Scientist: The target is a bacterial RNA 2',3'-cyclic phosphodiesterase: MRLFVALEISREVRENLAALMDELRGRIAQARWLRAENLHVTLKFMGEAGLEKMEGIRAALAGVRTVAPVEMEFRGLGCFPEARRARVLWVDAAAGPELARLAAGIEDALEPLEFGREQREFSSHLTVARFPQGPGDARKLQAALDEYGKRSHGRHTAREFCLYQSELQQGGSKYTRLACWPLNGAGDSA

The starting minibinder is: SNEIREALLDKVWEKSGIGEADFQYFERLVEKLSDEQLRALLYAFVEPGISYDELFRMVTDLN

Computed backbone of the complex, before any changes:
Amino acid sequence: MRLFVALEISREVRENLAALMDELRGRIAQARWLRAENLHVTLKFMGEAGLEKMEGIRAALAGVRTVAPVEMEFRGLGCFPEARRARVLWVDAAAGPELARLAAGIEDALEPLEFGREQREFSSHLTVARFPQGPGDARKLQAALDEYGKRSHGRHTAREFCLYQSELQQGGSKYTRLACWPLNGAGDSA
Amino acid sequence: SNEIREALLDKVWEKSGIGEADFQYFERLVEKLSDEQLRALLYAFVEPGISYDELFRMVTDLN
Repeated sequence: MRLFVALEISREVRENLAALMDELRGRIAQARWLRAENLHVTLKFMGEAGLEKMEGIRAALAGVRTVAPVEMEFRGLGCFPEARRARVLWVDAAAGPELARLAAGIEDALEPLEFGREQREFSSHLTVARFPQGPGDARKLQAALDEYGKRSHGRHTAREFCLYQSELQQGGSKYTRLACWPLNGAGDSA
Repeated sequence: SNEIREALLDKVWEKSGIGEADFQYFERLVEKLSDEQLRALLYAFVEPGISYDELFRMVTDLN
């Protein structure tokens, strides 16, 4: 099974991001847009896992805690690298340090199960498009970056994180939510 | 080199239909591959002979 761990986004944020992508679709012709229904804040890319590991994975993730739910604001529009050579277009999922701590806690919990640590610094960027043939007219991309660079696409308080299975089907990847866990130990009366 | 790796990743994104989570994982798998390995994978995938599932298996076997 191909697995990953992620935070859901709210319907409101998903609709706002869909509207952003629809608005930009006609302005940035070279972009290959993600599907809005597949947008998540990914915390860990796990790769392949056998069915024999599933009980251990569930147990490890069930022990992961935060001090509070993760508050996020989805904002801006950015690219990497610069607009003339952009390969990816992203929105920032701006959050306090709890988001990065949650990602690190998931790494810690899964490492004993042979899911190697991410070597890249955790990034709260949510990809909305890629440019497999380059960005085309950089002026149009730069104008979009300038217009949306300080826009809010909404706020969301994540109260759980989930384990997903990914399956490649004829129409693209299908994500199946396998399990979710609460984000707080403070939900306990202790 | 970055050019060959990027060419492979561009073809994968454009043609496979995989989602972002799968793509970012694939990106990590090819990060450590040599230019010789990357050229072989690119030729195999660009020629209309292999699927993404076969490409993924080949890359997994190299890691």

Colleague: All the structures and outcomes here are computed predictions, plausible but unverified by measurement.

Scientist: The binder's Asp22, in helix 2, hydrogen-bonds to the target's Ser166 and Ser173. Is D22Y affinity-enhancing, affinity-reducing or neutral?

Colleague: Strongly affinity-reducing, by prediction, so the starting design remains the incumbent, our best so far. The variant cannot be placed reliably on the target. A bulky, uncharged ring is probably a poor substitute for a small carboxylate here.

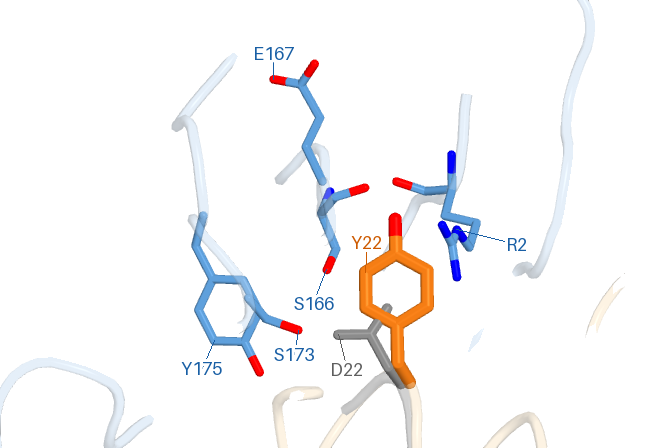
D22Y laid onto the earlier pose, with the old side chain gray, the new one orange, and target residues including Ser166 and Ser173 blue. Only one of the repeated predictions is pictured each time, with dashes for its possible hydrogen bonds; only those that persist from model to model count as bonds in the text.

Scientist: The binder's Glu14 lies against target Pro132 and hydrogen-bonds to Gln133, while Asp22 bonds to those serines. Should E14S with D22N be avoided?

Colleague: Yes, predicted binding drops sharply, and no dependable pose emerges. Both substitutions remove a negative charge, which may matter, but their effects cannot be separated.

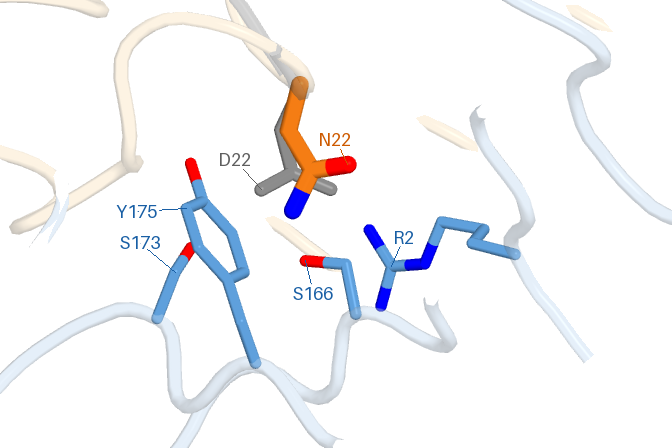
D22N laid onto the earlier pose, near target Arg2, Ser166 and Ser173.

Scientist: The binder's Glu6 rests against target Arg87, and its Glu27 grazes target Arg120 and Arg130. Which way does binding move with E6K and E27L?

Colleague: Steeply downward in the prediction, leaving the pose uncertain. Replacing acids near arginines, one with a positive lysine, plausibly spoils the charge match.

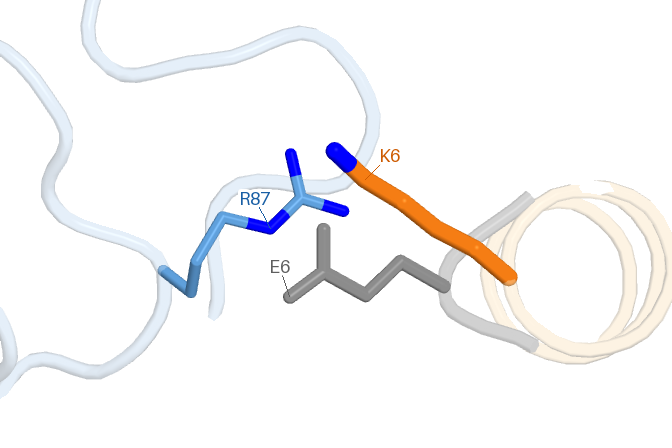
E6K beside target Arg87.

Scientist: The binder's Asp10, in helix 1, forms a salt bridge with target Arg87 and touches Pro132. Does D10L bring stronger binding than the incumbent's?

Colleague: No, modelled binding weakens greatly, with no trustworthy placement. Leucine is hydrophobic and uncharged, and this spot near an arginine may prefer an acid.

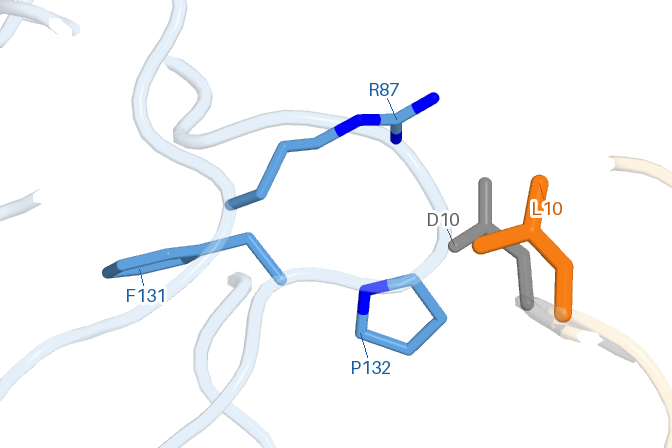
D10L with target Arg87, Phe131 and Pro132.

Scientist: D22E lengthens the binder acid that bonds to target Ser166 and Ser173. Does this design retain less affinity than the incumbent?

Colleague: No, it is predicted to hold more, and becomes the incumbent. Glu22 trades the serine bonds for a salt bridge with target Arg2 and contact with Phe45. The extra methylene probably lets the charge reach the arginine. Elsewhere, the binder's Trp13 gains target Arg32, while backbone hydrogen bonds from its Gly19 and Glu20 disappear.

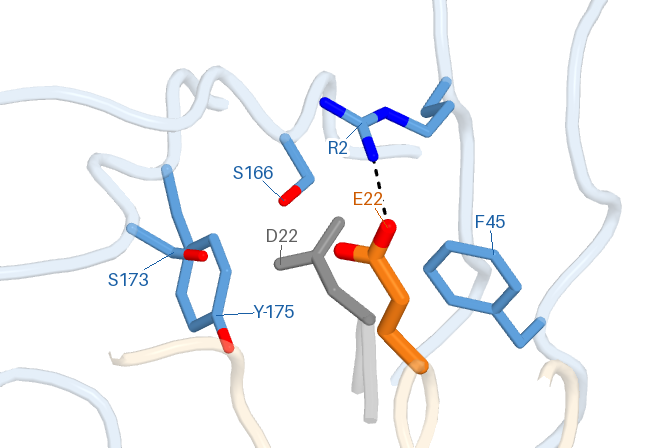
D22E among target Arg2, Phe45, Ser166 and Ser173.

Scientist: With Glu22 carried forward, the binder's Ala21 touches target Thr42 and Phe45, and its Phe56, in helix 4, leans on target Arg2. True or false: A21P with F56I would boost affinity.

Colleague: False; computed affinity goes down. Pro21 keeps those neighbors and adds target Phe4, but Ile56 hardly reaches Arg2. Losing the ring against arginine could be the cost, as could proline's constraint on the backbone.

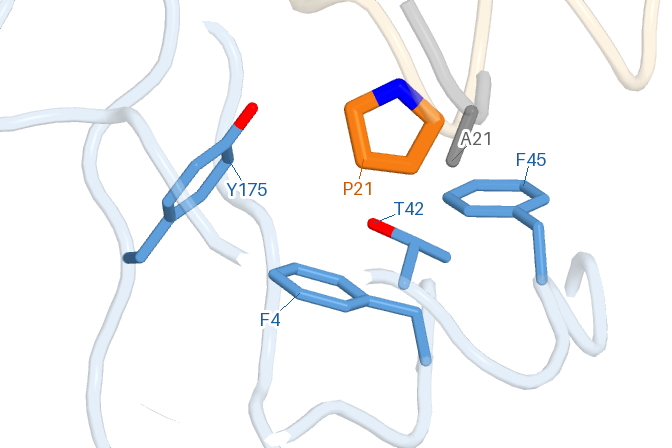
A21P with target Phe4, Thr42 and Phe45.

Scientist: The binder's Glu22 pairs with target Arg2 and lies against Phe45. How would you classify E22Q?

Colleague: As severely affinity-reducing in the model, with no reliable pose. Glutamine has nearly the same shape without the charge, suggesting that charge is what counts.

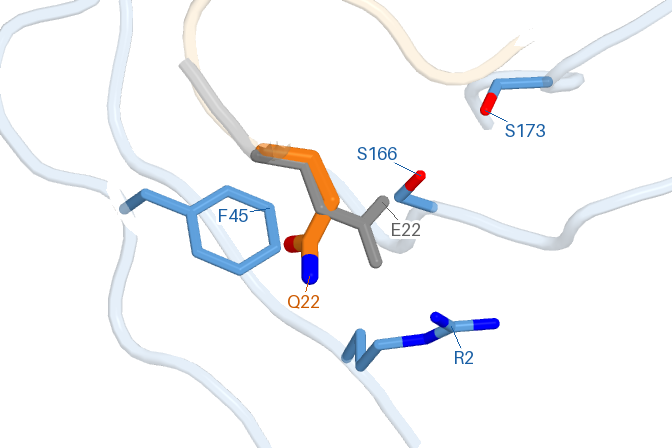
E22Q laid onto the earlier pose, near target Arg2 and Phe45.

Scientist: The binder's Asp10 contacts target Arg87 and Pro132, and its Phe56 contacts target Arg2. Should D10S with F56I be avoided?

Colleague: Yes, expected binding drops heavily. Ser10 hydrogen-bonds to the backbone of Pro132 but loses the salt bridge, and Ile56 has no lasting partner. The other design containing F56I suffers less, hinting that removing the acid hurts, though neither isolates it.

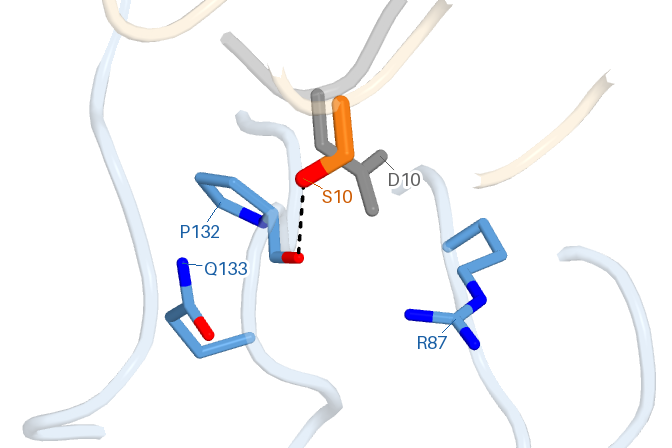
D10S with target Arg87, Pro132 and Gln133.

Scientist: The binder's Arg28 forms a salt bridge with target Glu118, and its Tyr52 sits against target Leu168. In which direction do R28L and Y52F move binding?

Colleague: Downward: predicted binding deteriorates greatly. Leu28 touches target Arg120 instead, while Phe52 still meets Leu168. The lost salt bridge is a likely cause, but the missing tyrosine hydroxyl could contribute.

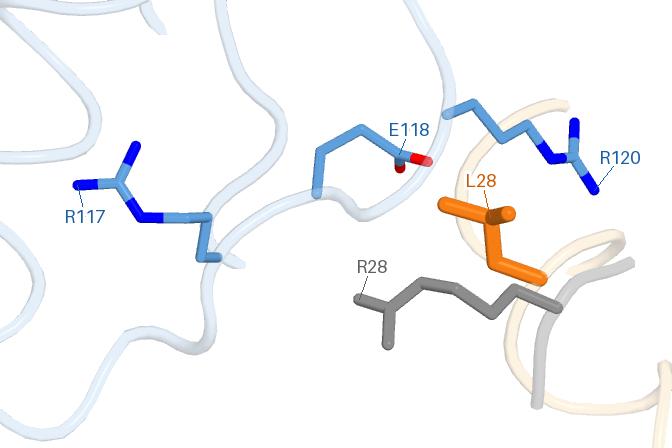
R28L with target Arg117, Glu118 and Arg120.

Scientist: The binder's Glu20 hydrogen-bonds to target Thr127 and pairs with Arg130, while its Phe56 rests on target Arg2. Do E20T and F56M bring stronger binding?

Colleague: No, computed binding is far weaker. Thr20 keeps the hydrogen bond without the salt bridge, and Met56 makes no consistent contact. Both positions seem to give something up without a replacement, so either could be responsible.

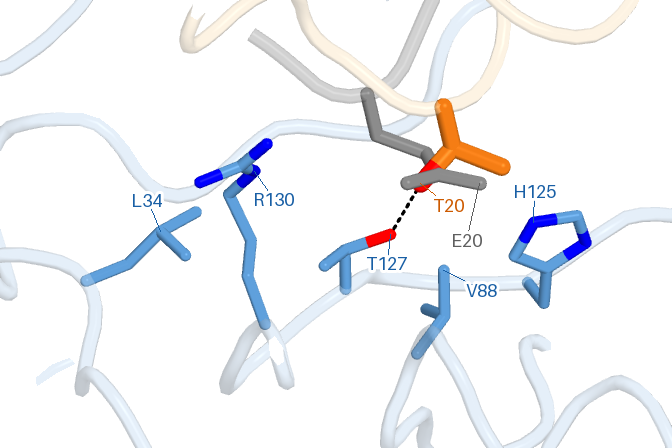
E20T with target His125, Thr127 and Arg130.

Scientist: D10E lengthens the binder acid that meets target Arg87 and Pro132. Does it retain less affinity than the incumbent?

Colleague: No, predicted affinity is about the same, and Asp10 stays. Glu10 has no stable partner, while the binder's Trp13 moves from target Arg32 and Leu34 to Arg87, Val88 and the Phe131 backbone. Those gains may compensate, or nearby negative charge may matter more than a particular salt bridge.

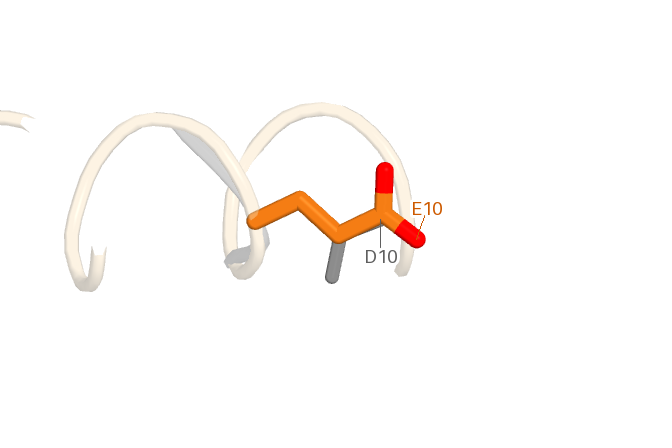
D10E, with the old binder laid onto the new pose and no target residue close enough to draw.

Scientist: The binder's Gln24 only brushes target Arg120 and Arg130, and its Tyr52 touches target Leu168. True or false: Q24M with Y52L would boost affinity.

Colleague: False; modelled affinity falls a long way. Met24 finds no regular partner, Leu52 keeps Leu168, and the binder's Glu22 even gains hydrogen bonds to target Ser166 and Ser173. The contacts do not explain this loss.

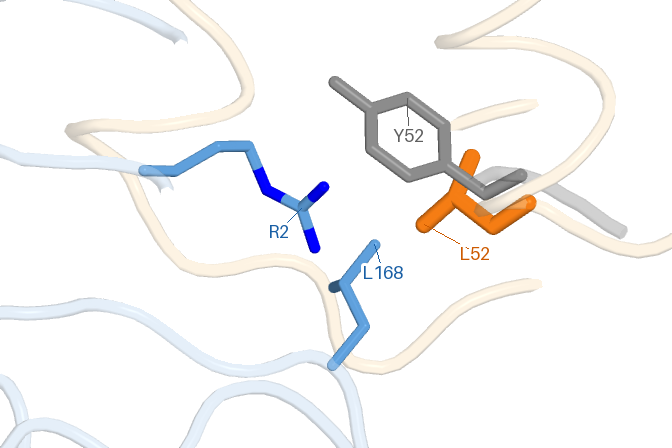
Y52L with target Arg2 and Leu168.

Scientist: Take the binder's Glu22 again, against target Arg2 and Phe45. Is E22H enhancing, reducing or neutral?

Colleague: Affinity-reducing, as predicted. His22 touches both residues but forms no salt bridge. The pose shifts, and the binder's Asp10 loses target Arg87. The ring may preserve some packing without making up for the charge.

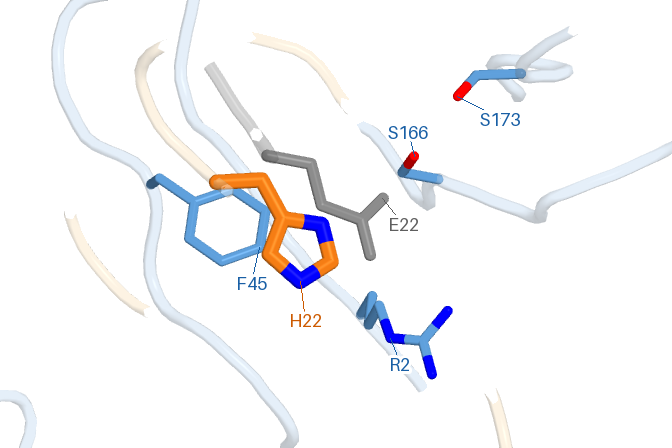
E22H with target Arg2, Phe45, Ser166 and Ser173.

Scientist: Should E22N, replacing that same partner of target Arg2, be avoided?

Colleague: Yes, predicted binding plunges, and the binder's placement is unresolved. Asparagine is shorter and neutral, so it probably lacks both the reach and the attraction.

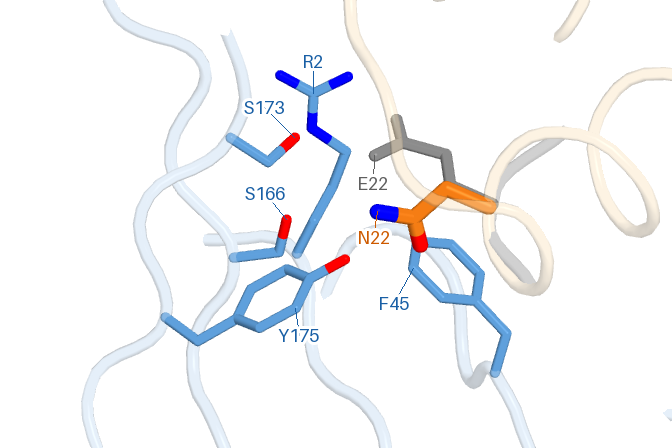
E22N laid onto the earlier pose, near target Arg2 and Phe45.

Scientist: The binder's Ser16 skims target Leu168 and Gly172, and its loop residue Ile18 nestles against Leu168. Which way do S16Q and I18Y send binding?

Colleague: Far downward, in the model. Gln16 takes up Leu168, while Tyr18 lies against target Trp33, Leu34 and Arg35. The binder's Glu14 loses target Pro132 and Gln133. The larger side chains may unsettle the neighboring part of helix 1.

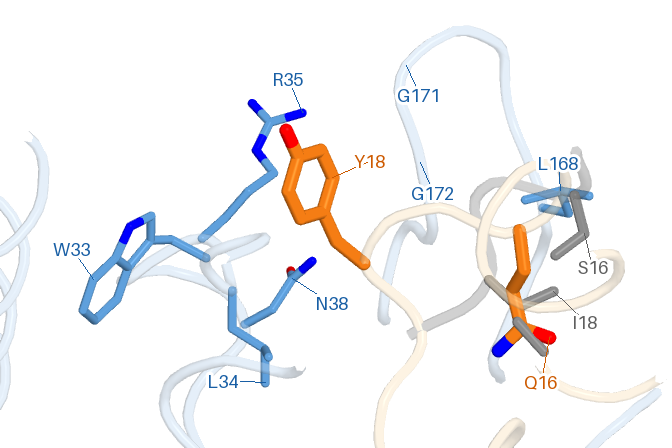
S16Q and I18Y, with the old binder laid onto the new pose, near target Trp33, Leu34, Arg35 and Leu168.

Scientist: The binder's Ile18 touches target Leu168, and its Tyr25 covers target Phe45 and Gly47. Do I18L and Y25E bring stronger binding?

Colleague: No, expected binding weakens drastically, with no credible pose. A carboxylate probably suits the surface around Phe45 much less than an aromatic ring does, although the loop substitution may also hurt.

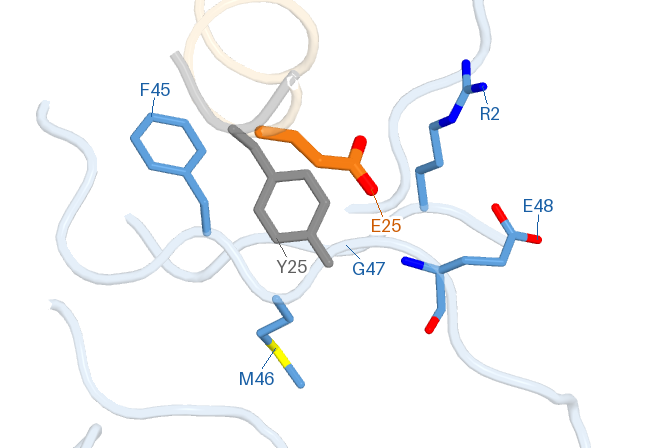
Y25E with target Phe45, Met46, Gly47 and Glu48.

Scientist: The binder's Gly19 lightly contacts target Ser173 and Tyr175, and its Glu20 bonds to target Thr127 and Arg130. Does G19D with E20W retain less affinity than the incumbent?

Colleague: No, it holds more by prediction, and becomes the incumbent. Trp20 settles against target Phe80, Arg87 and Val88, while Asp19 only grazes target His40, Thr42 and Tyr175. The binder's Trp13 also moves onto Arg87 and Val88. Burying the indole plausibly outweighs the lost salt bridge, and Asp19 preserves the net charge, but neither substitution is tested alone.

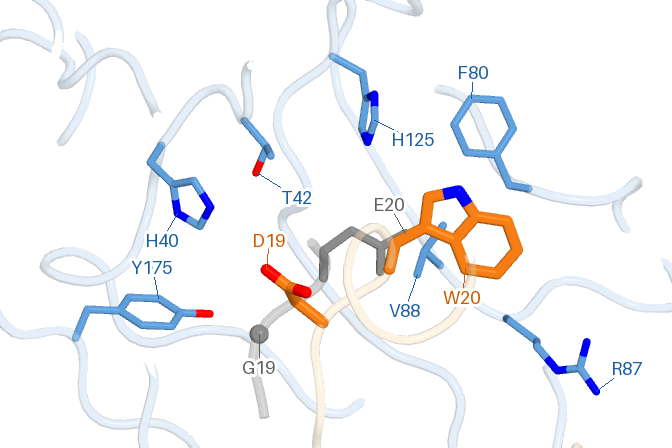
G19D and E20W with target His40, Phe80, Arg87, Val88 and Tyr175.

Scientist: In that incumbent, Ser16 just reaches target Leu168. True or false: S16V would boost affinity.

Colleague: False; computed affinity stays about level, so Ser16 remains. Val16 contacts Leu168, and its backbone hydrogen-bonds to target Arg130. However, the binder's Ile18 loses Leu168 and its Glu22 loses packing against target Arg2, so gains and losses may cancel.

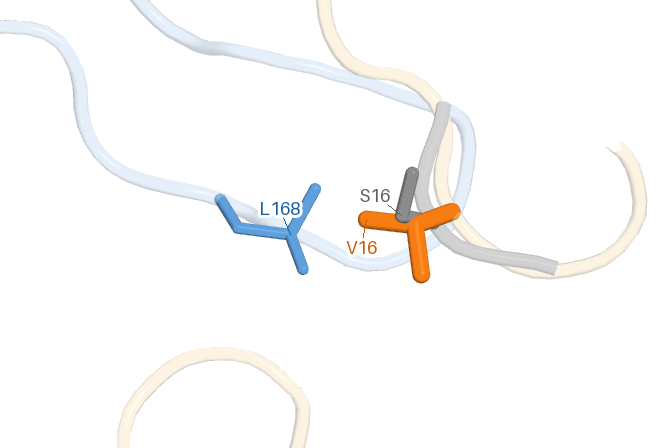
S16V beside target Leu168.

Scientist: Which design is best overall?

Colleague: The one carrying G19D, E20W and D22E, with a confidently modelled interface and far better predicted binding than the start: SNEIREALLDKVWEKSGIDWAEFQYFERLVEKLSDEQLRALLYAFVEPGISYDELFRMVTDLN

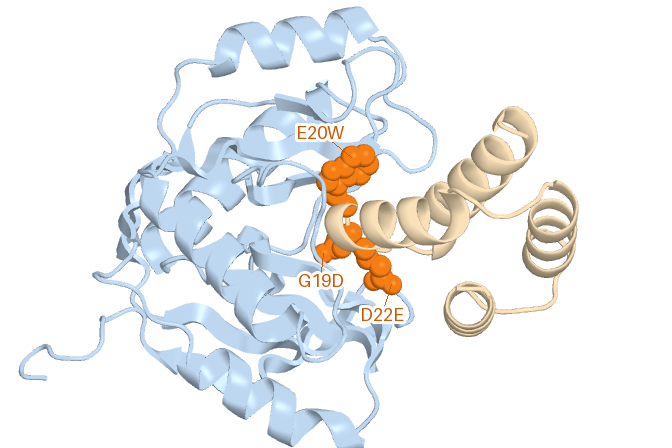
The final complex, with the target pale blue, the binder pale orange, and the side chains from G19D, E20W and D22E as orange spheres.

Scientist: What does this target want from a binder?

Colleague: The predictions most clearly favor glutamate at binder position 22, long enough to pair with target Arg2 while lying against Phe45. At position 10, near target Arg87, either acid serves.

They also favor aromatic side chains against the target's strands. The binder's Trp20, introduced together with Asp19, joins Trp13 on target Arg87 and Val88, while its Tyr25 and Phe56 cover target Phe45, and its Ile18 and Tyr52 meet target Leu168. Salt bridges link the binder's Arg28, Asp53 and Arg57 to target Glu118, Arg2 and Glu48, respectively. These preferences are less certain, since they rest on paired substitutions or on contacts alone.

The predictions argue against uncharged residues at 22 or 10 and, more tentatively, against removing the rings at 25, 52 and 56, losing Arg28, replacing the acids at 6 and 27 together, or enlarging both 16 and 18. They favor matched charges and well-seated rings over simply adding contacts.